Nanobody substitutions against a Hoyosellaceae thioredoxin

A tryptophan sits on a surface loop of this thioredoxin from Hoyosellaceae, just ahead of the family's characteristic pair of cysteines. Its indole ring offers a broad face for packing and an NH for hydrogen bonding. The binder that meets it is a nanobody of 116 residues.

The target sequence is: MPAIAQVGNSDFWTKVRDSEAAAIVEFWGPWCGLCRAFTPTLEQFAEDNASQLHVFGVHVGNEPDIAAEYGVTSTPTTLVFHQGKVVRTMKGVRSRAELDAELAEFL

The starting nanobody is: QVQLVESGGGLVRTGGSLRLSCAASGSGSGILGAKWYRQAPGLQREWIATIYDDGGVEYASSVEGRFTGSRENEETVYLYLNNLEPEDTAVYYCEVTMKAGFKQYWGQGTQVTVSS

Folding the sequences together gives this model.
Amino acid sequence: MPAIAQVGNSDFWTKVRDSEAAAIVEFWGPWCGLCRAFTPTLEQFAEDNASQLHVFGVHVGNEPDIAAEYGVTSTPTTLVFHQGKVVRTMKGVRSRAELDAELAEFL
Amino acid sequence: QVQLVESGGGLVRTGGSLRLSCAASGSGSGILGAKWYRQAPGLQREWIATIYDDGGVEYASSVEGRFTGSRENEETVYLYLNNLEPEDTAVYYCEVTMKAGFKQYWGQGTQVTVSS
């Protein structure tokens, strides 16, 4: 399943905030050229680690209030939530090796 | 206050060309990206092109090779329509996403009519 599950106002808090495992959230938009480059890498990371953590996307055009709440002003921006708190912020594109290294403690 | 101005439509013969433009003003923040759509009478609105924040452009297969999207600057995007056919007759719309707040705006549409 390569596609990243999308969350919005109706399910963000229950799927992201209340998650026991770390929740990796990509803030993205359909205008975003860097997101086209990054999203496939994140999809593969999500598939490989599905038993360890969750990966979600937030479409910032559809969910501007969520983006504003977390200070997201550019895309892609990836936030890592654990225990209801943002524990990591990654702005821009990451390689698979960079994702693995940055997120190793949650695996 | 953002004002979005579409222009460039009109009547052309088969094989003709037009340049549509979509310009945003009033925000000072600039355009992140834009999409072009069209809607022929009695049909659903159809996506035809996306102009990305990095200048890249993606096209629907129905127009690829004939239409070219481009970004002029932070406030203006274009859609060049070449080798027009009667099937291209439609109202053309742009949707822009502005940098400030990721707000989306639609133009009022510009009519393109292709006669045989």

All structures here are predicted, and each effect comes from a computed assessment of the interface, not from a measurement. Residues are numbered sequentially along each chain, without an antibody numbering scheme.

The target's tryptophan is Trp31, flanked by Pro30 and Cys32, with Gly33 and Arg36 in the following helix. Nearby, target loops carrying Val60 to Asn62 and Val72 to Thr75 join helical Pro64 and Ala67 to complete the site.

In the starting nanobody, Leu32 of CDR1 and Thr97 of CDR3 rest against target Trp31, while Lys35 of CDR1 meets Pro30. In CDR2, Tyr52 covers target Trp31, Gly33 and Arg36, and Asp53 hydrogen bonds to the backbone of Trp31 and Gly33. Phe102 of CDR3 lies among target Trp31, Val60, Ala67, Val72 and Thr73. Substitutions always refer to the nanobody, and each mutant is built on and compared with the template, the best design so far.

The first mutant, Phe102Trp, ranks better. The new ring touches the same target residues as the old one, so no new partner explains the gain. The larger indole may simply fill this mostly nonpolar patch more completely. This mutant becomes the template.

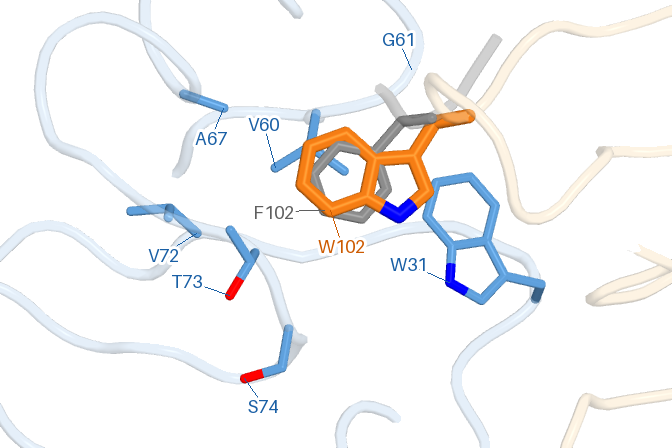
Phe102Trp beside target Trp31, Val60, Ala67 and Val72 to Ser74, with the old side chain gray, the new one orange and target residues blue. Dashes in these pictures mark polar contacts in a single prediction; the discussion ignores those that don't recur across predictions.

With Tyr52Asp/Glu58Lys, both in CDR2, computed binding goes down sharply. The model cannot place this nanobody with confidence, so there are no new contacts to read. The pair removes a ring that covered target Trp31, Gly33 and Arg36, and puts a positive charge where Glu58 grazed the positive Arg36. Either could contribute.

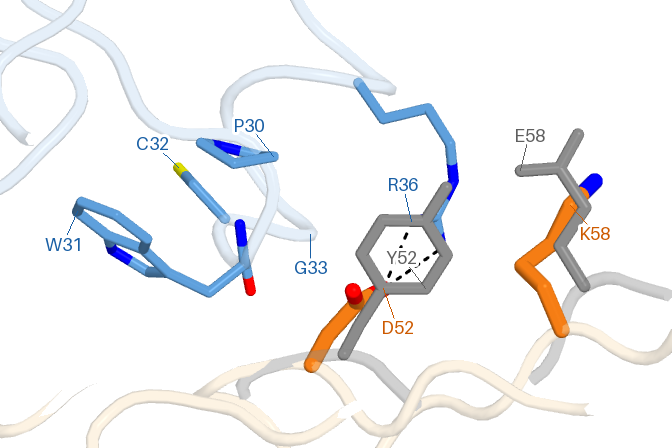
Tyr52Asp/Glu58Lys with target Pro30 to Gly33 and Arg36.

Leu32Val/Tyr52Asp also ranks far worse, again without a reliable binding pose. Both original side chains lay against target Trp31, and both replacements are smaller. Shrinking them together may leave this template too little hold on the indole.

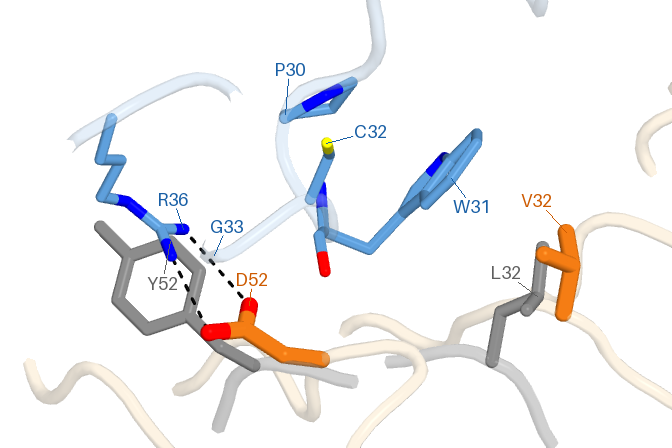
Leu32Val/Tyr52Asp with target Trp31, Cys32, Gly33 and Arg36.

Tyr52Asp/Gln104Lys is predicted to destabilize the complex severely, and its placement is likewise uncertain. Gln104, in CDR3, only brushed target Pro30. The shared substitution in these three mutants suggests that this template depends on Tyr52, although Tyr52Asp has not been tested alone.

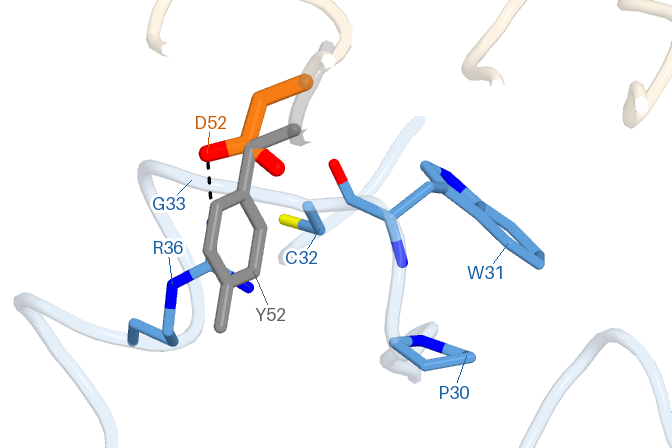
Tyr52Asp, from the Tyr52Asp/Gln104Lys mutant, with target Pro30 to Gly33 and Arg36.

With Lys35Leu/Gln104Lys, the modelled interaction gets stronger. In the template, Lys35 only skims target Pro30, whereas leucine settles against both Pro30 and Trp31, a sensible match of nonpolar surfaces. Lys104 reaches target Gly61 and hydrogen bonds to Asn62.

Neighboring residues adjust too. Nanobody Thr97 gains a hydrogen bond to target Trp31, and Trp102 trades its contact with Ala67 for one with Ser74 and a hydrogen bond to the Val72 backbone. The credit cannot be divided between the substitutions, and both enter the template.

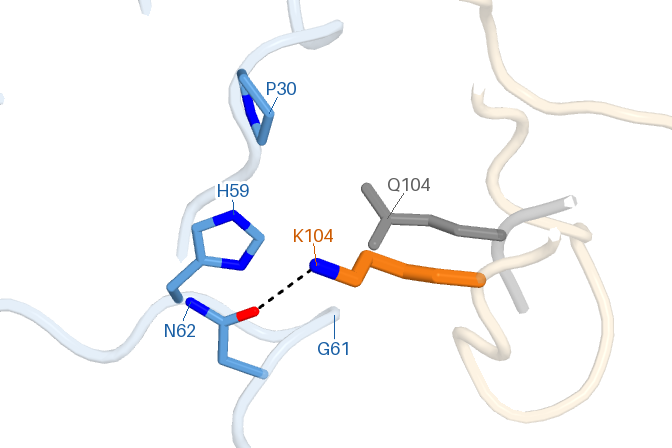
Gln104Lys, from the Lys35Leu/Gln104Lys mutant, with target Pro30, His59, Gly61 and Asn62.

Leu32Phe/Tyr52His makes the modelled interaction much weaker. Phe32 still meets target Trp31, but His52 keeps only Trp31 and Gly33, giving up the tyrosine's contacts with Cys32 and Arg36. Nanobody Asp53 also leaves Cys32. A new salt bridge from nanobody Glu58 to target Arg36 evidently does not compensate for the changes.

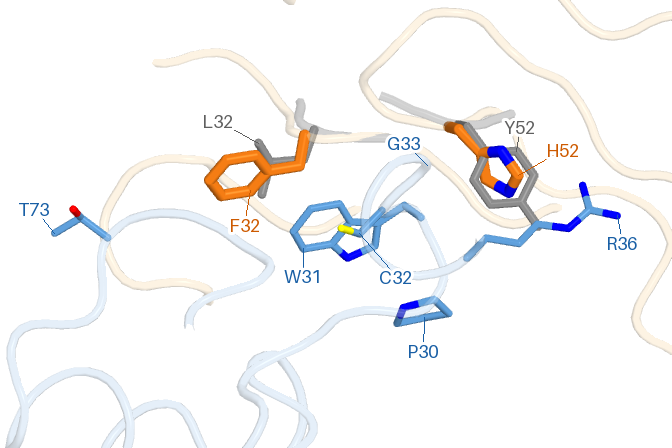
Leu32Phe/Tyr52His with target Trp31, Cys32, Gly33 and Arg36.

Gly101Ser/Trp102Tyr, in CDR3, ranks far worse. Position 101 stays at the fringe of target Pro64. Tyr102 hydrogen bonds to the backbone of target Thr73 and Ser74, but lacks the tryptophan's bond to Val72 and its contact with Thr75. The phenol may fit less well than the indole, or serine may restrict a loop that needs glycine's flexibility.

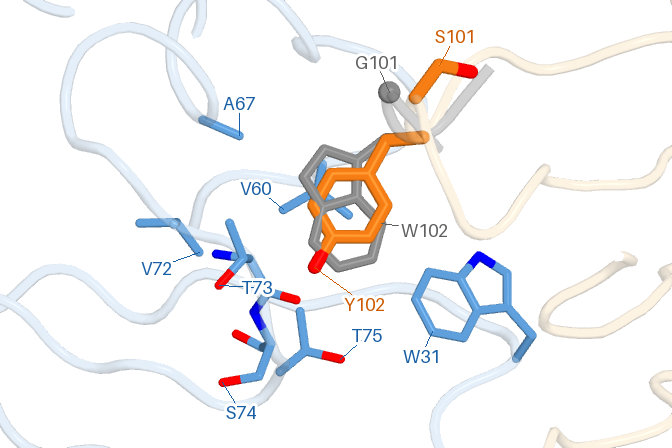
Gly101Ser/Trp102Tyr with target Trp31, Val60, Ala67 and Val72 to Thr75.

Leu32Ser leaves computed binding essentially unchanged. Serine touches target Trp31 as leucine did, which suggests that a large hydrophobic side chain is not essential here. The template keeps Leu32.

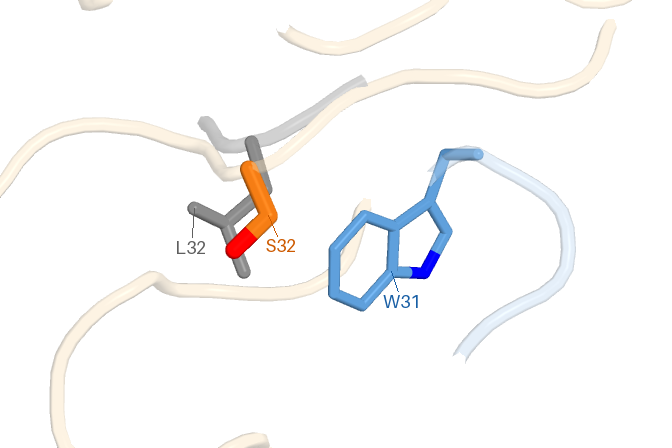
Leu32Ser with target Trp31.

Leu35Ile is predicted to destabilize the complex. Isoleucine retains target Pro30 but loses Trp31. The two side chains have the same size and similar chemistry, so shape is the likely cause: branching next to the backbone may suit this spot less well.

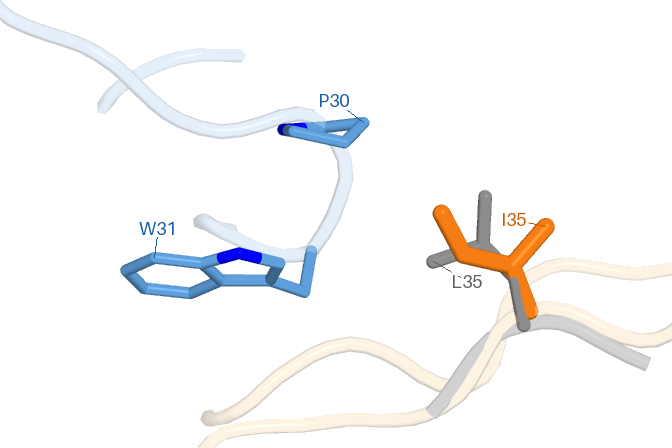
Leu35Ile with target Pro30 and Trp31.

Computed binding drops steeply with Thr97Val. Valine has nearly the shape of threonine and still lies against target Trp31, but without the hydroxyl the hydrogen bond disappears. Nanobody Leu35 also slips off Trp31. This single substitution is good evidence that the polar contact matters, perhaps by holding the indole in position.

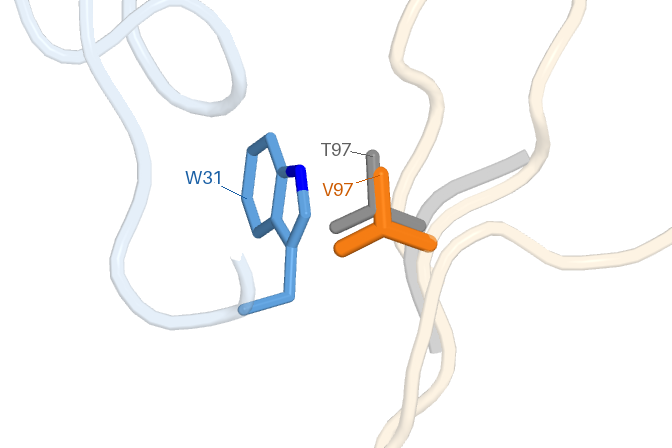
Thr97Val with target Trp31.

For Leu35Ala/Tyr52Arg, the modelled interaction is far weaker. Alanine has no consistent contact where leucine met target Pro30 and Trp31. Arg52 touches Trp31 but brings its positive charge close to target Arg36, which is probably repulsive. Nanobody Glu58 gains a salt bridge to Arg36, while Thr97 and Trp102 lose their hydrogen bonds to the target.

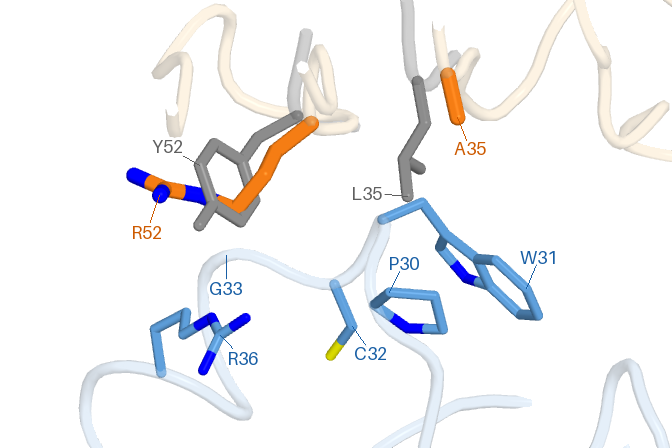
Leu35Ala/Tyr52Arg with target Pro30 to Gly33 and Arg36.

Leu32Phe/Tyr52Trp ranks much worse than the template. Phe32 stays on target Trp31, and Trp52 keeps the tyrosine's partners except Gly33. So small a change in contacts hardly explains the loss. Crowding is possible, and since both mutants carrying Phe32 fare poorly, position 52 need not be the cause.

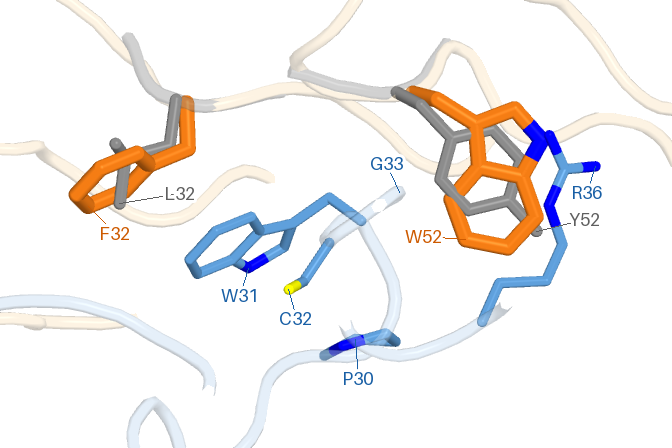
Leu32Phe/Tyr52Trp with target Trp31, Cys32, Gly33 and Arg36.

Leu32Ile/Tyr52Asp is predicted to stabilize the complex. Ile32 maintains the contact with target Trp31. Asp52 gives up Cys32 and Gly33 but still touches Trp31 and forms a salt bridge with Arg36. Nanobody Glu58 pairs with that arginine too, and Thr50 of CDR2 moves onto Trp31, while Leu35 leaves Trp31 and Asp53 leaves Cys32. Both substitutions enter the template.

The same aspartate appeared in three mutants that ranked far worse. Those lacked Leu35 and Ile32, and none had the full set of CDR3 and CDR1 contacts inherited here as its starting point. A plausible reading is that the charge pair pays off only when the rest of the interface is well anchored, though the share due to Ile32 is unknown.

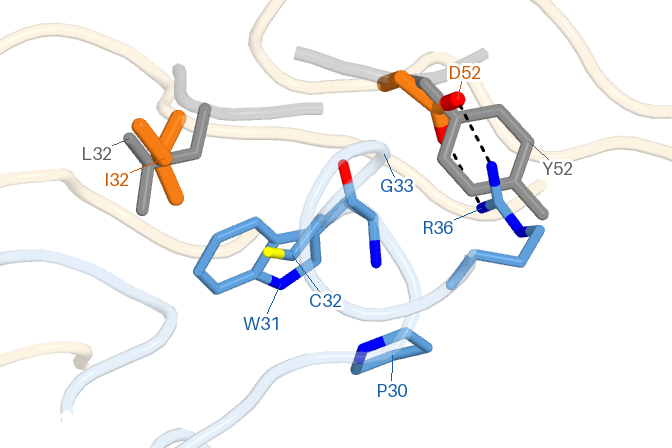
Leu32Ile/Tyr52Asp with target Trp31, Cys32, Gly33 and Arg36.

With Leu35Asp/Trp102Leu, computed binding falls heavily, and no trustworthy pose emerges. Aspartate puts a charge where leucine met the nonpolar ring of target Pro30. Leu102 has neither the indole's breadth, which spanned target Trp31, Val60 and Thr73 to Thr75, nor its NH for bonding to Val72. Either loss could be responsible.

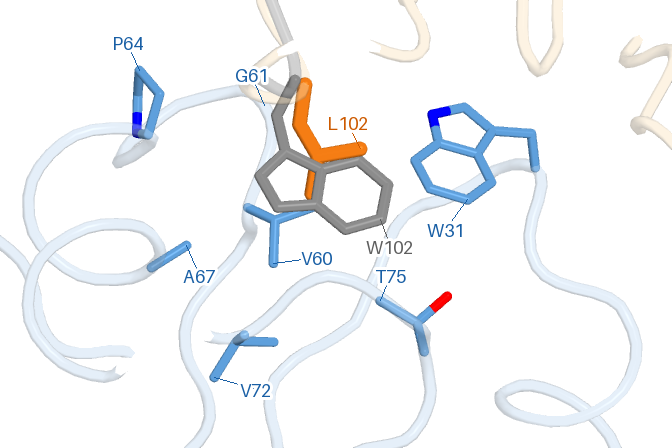
Trp102Leu, with the Leu35Asp/Trp102Leu mutant laid onto the template's pose, beside target Trp31, Val60, Ala67, Val72 and Thr75.

Thr50Ala/Thr97Met is predicted to destabilize the complex greatly, and the model finds no dependable placement. Both threonines touched target Trp31. Methionine is longer and lacks the hydroxyl at position 97, so the result agrees with Thr97Val, but trimming Thr50 may also cost something.

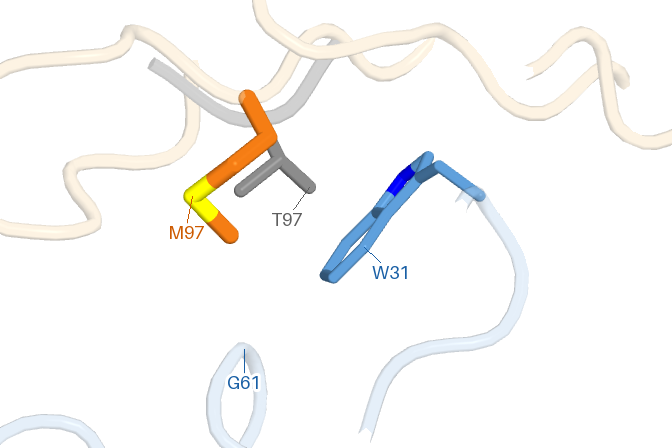
Thr97Met, from the Thr50Ala/Thr97Met mutant, with target Trp31 and Gly61.

The modelled interaction becomes much weaker with Ile32Asp/Trp102Phe. Asp32 hydrogen bonds to target Trp31, but nanobody Thr97 loses its own bond to that residue, and Asp53 no longer packs against it. Phe102 stays among target Val60, Ala67 and Val72 to Thr75, without the Trp31 contact or the bond to Val72. The new hydrogen bond seems a poor exchange for the previous arrangement.

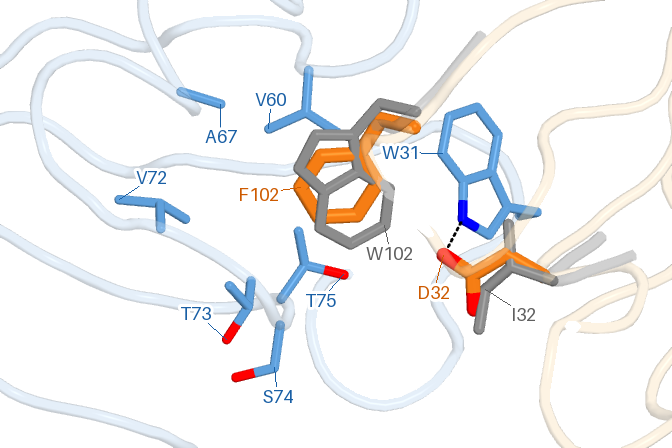
Ile32Asp/Trp102Phe with target Trp31, Val60, Ala67 and Val72 to Thr75.

Thr97Val/Trp102Phe ranks far worse. Val97 touches target Trp31 without hydrogen bonding, and Phe102 again lacks both the Trp31 contact and the bond to the Val72 backbone. This fits the single substitutions at these positions, which favored threonine and tryptophan.

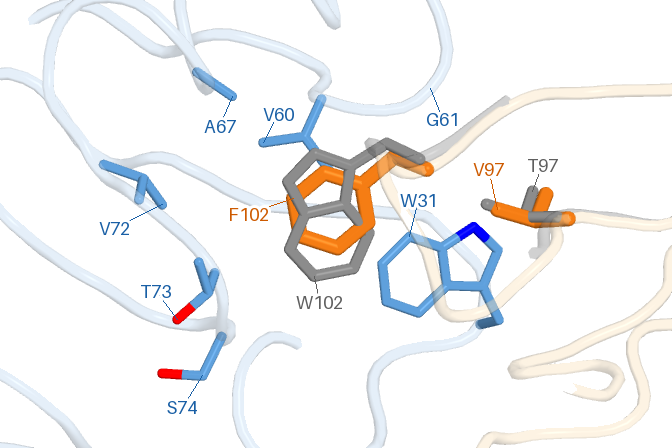
Thr97Val/Trp102Phe with target Trp31, Val60, Ala67 and Val72 to Ser74.

The best design is therefore Leu32Ile/Lys35Leu/Tyr52Asp/Phe102Trp/Gln104Lys. It ranks far better than the starting nanobody, and its interface is predicted with confidence.

Its sequence is: QVQLVESGGGLVRTGGSLRLSCAASGSGSGIIGALWYRQAPGLQREWIATIDDDGGVEYASSVEGRFTGSRENEETVYLYLNNLEPEDTAVYYCEVTMKAGWKKYWGQGTQVTVSS

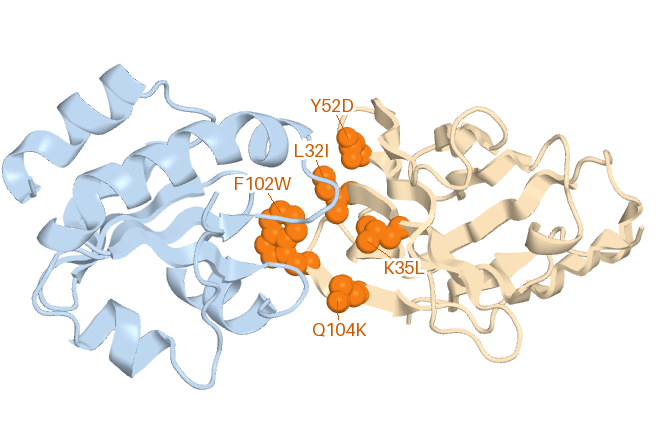
The whole final complex, with the target pale blue, the nanobody pale orange and the side chains that differ from the start as orange spheres.

The predictions favor a binder that surrounds target Trp31 and satisfies the polar groups nearby. The clearest preferences are nanobody Thr97, a small hydroxyl side chain that hydrogen bonds to Trp31, and Trp102, a broad ring that bridges Trp31, Val60 and the Val72 to Thr75 loop while bonding to its backbone. Leucine is preferred at position 35, against target Pro30. Nanobody Asp53 holds the backbone of target Trp31 and Gly33 and was never varied, while Lys104 reaches Asn62 and was favorable together with Leu35.

At target Arg36, the predictions favor the acidic nanobody pair Asp52 and Glu58, but Asp52 helped only alongside Ile32, Leu35 and Lys104. Position 32 accepts leucine, serine or isoleucine in the settings tested. They argue against removing the hydroxyl at 97, shrinking the ring at 102 or replacing Leu35. With less certainty, since these substitutions came in pairs, they also disfavor phenylalanine or aspartate at 32 and positive charge facing target Arg36.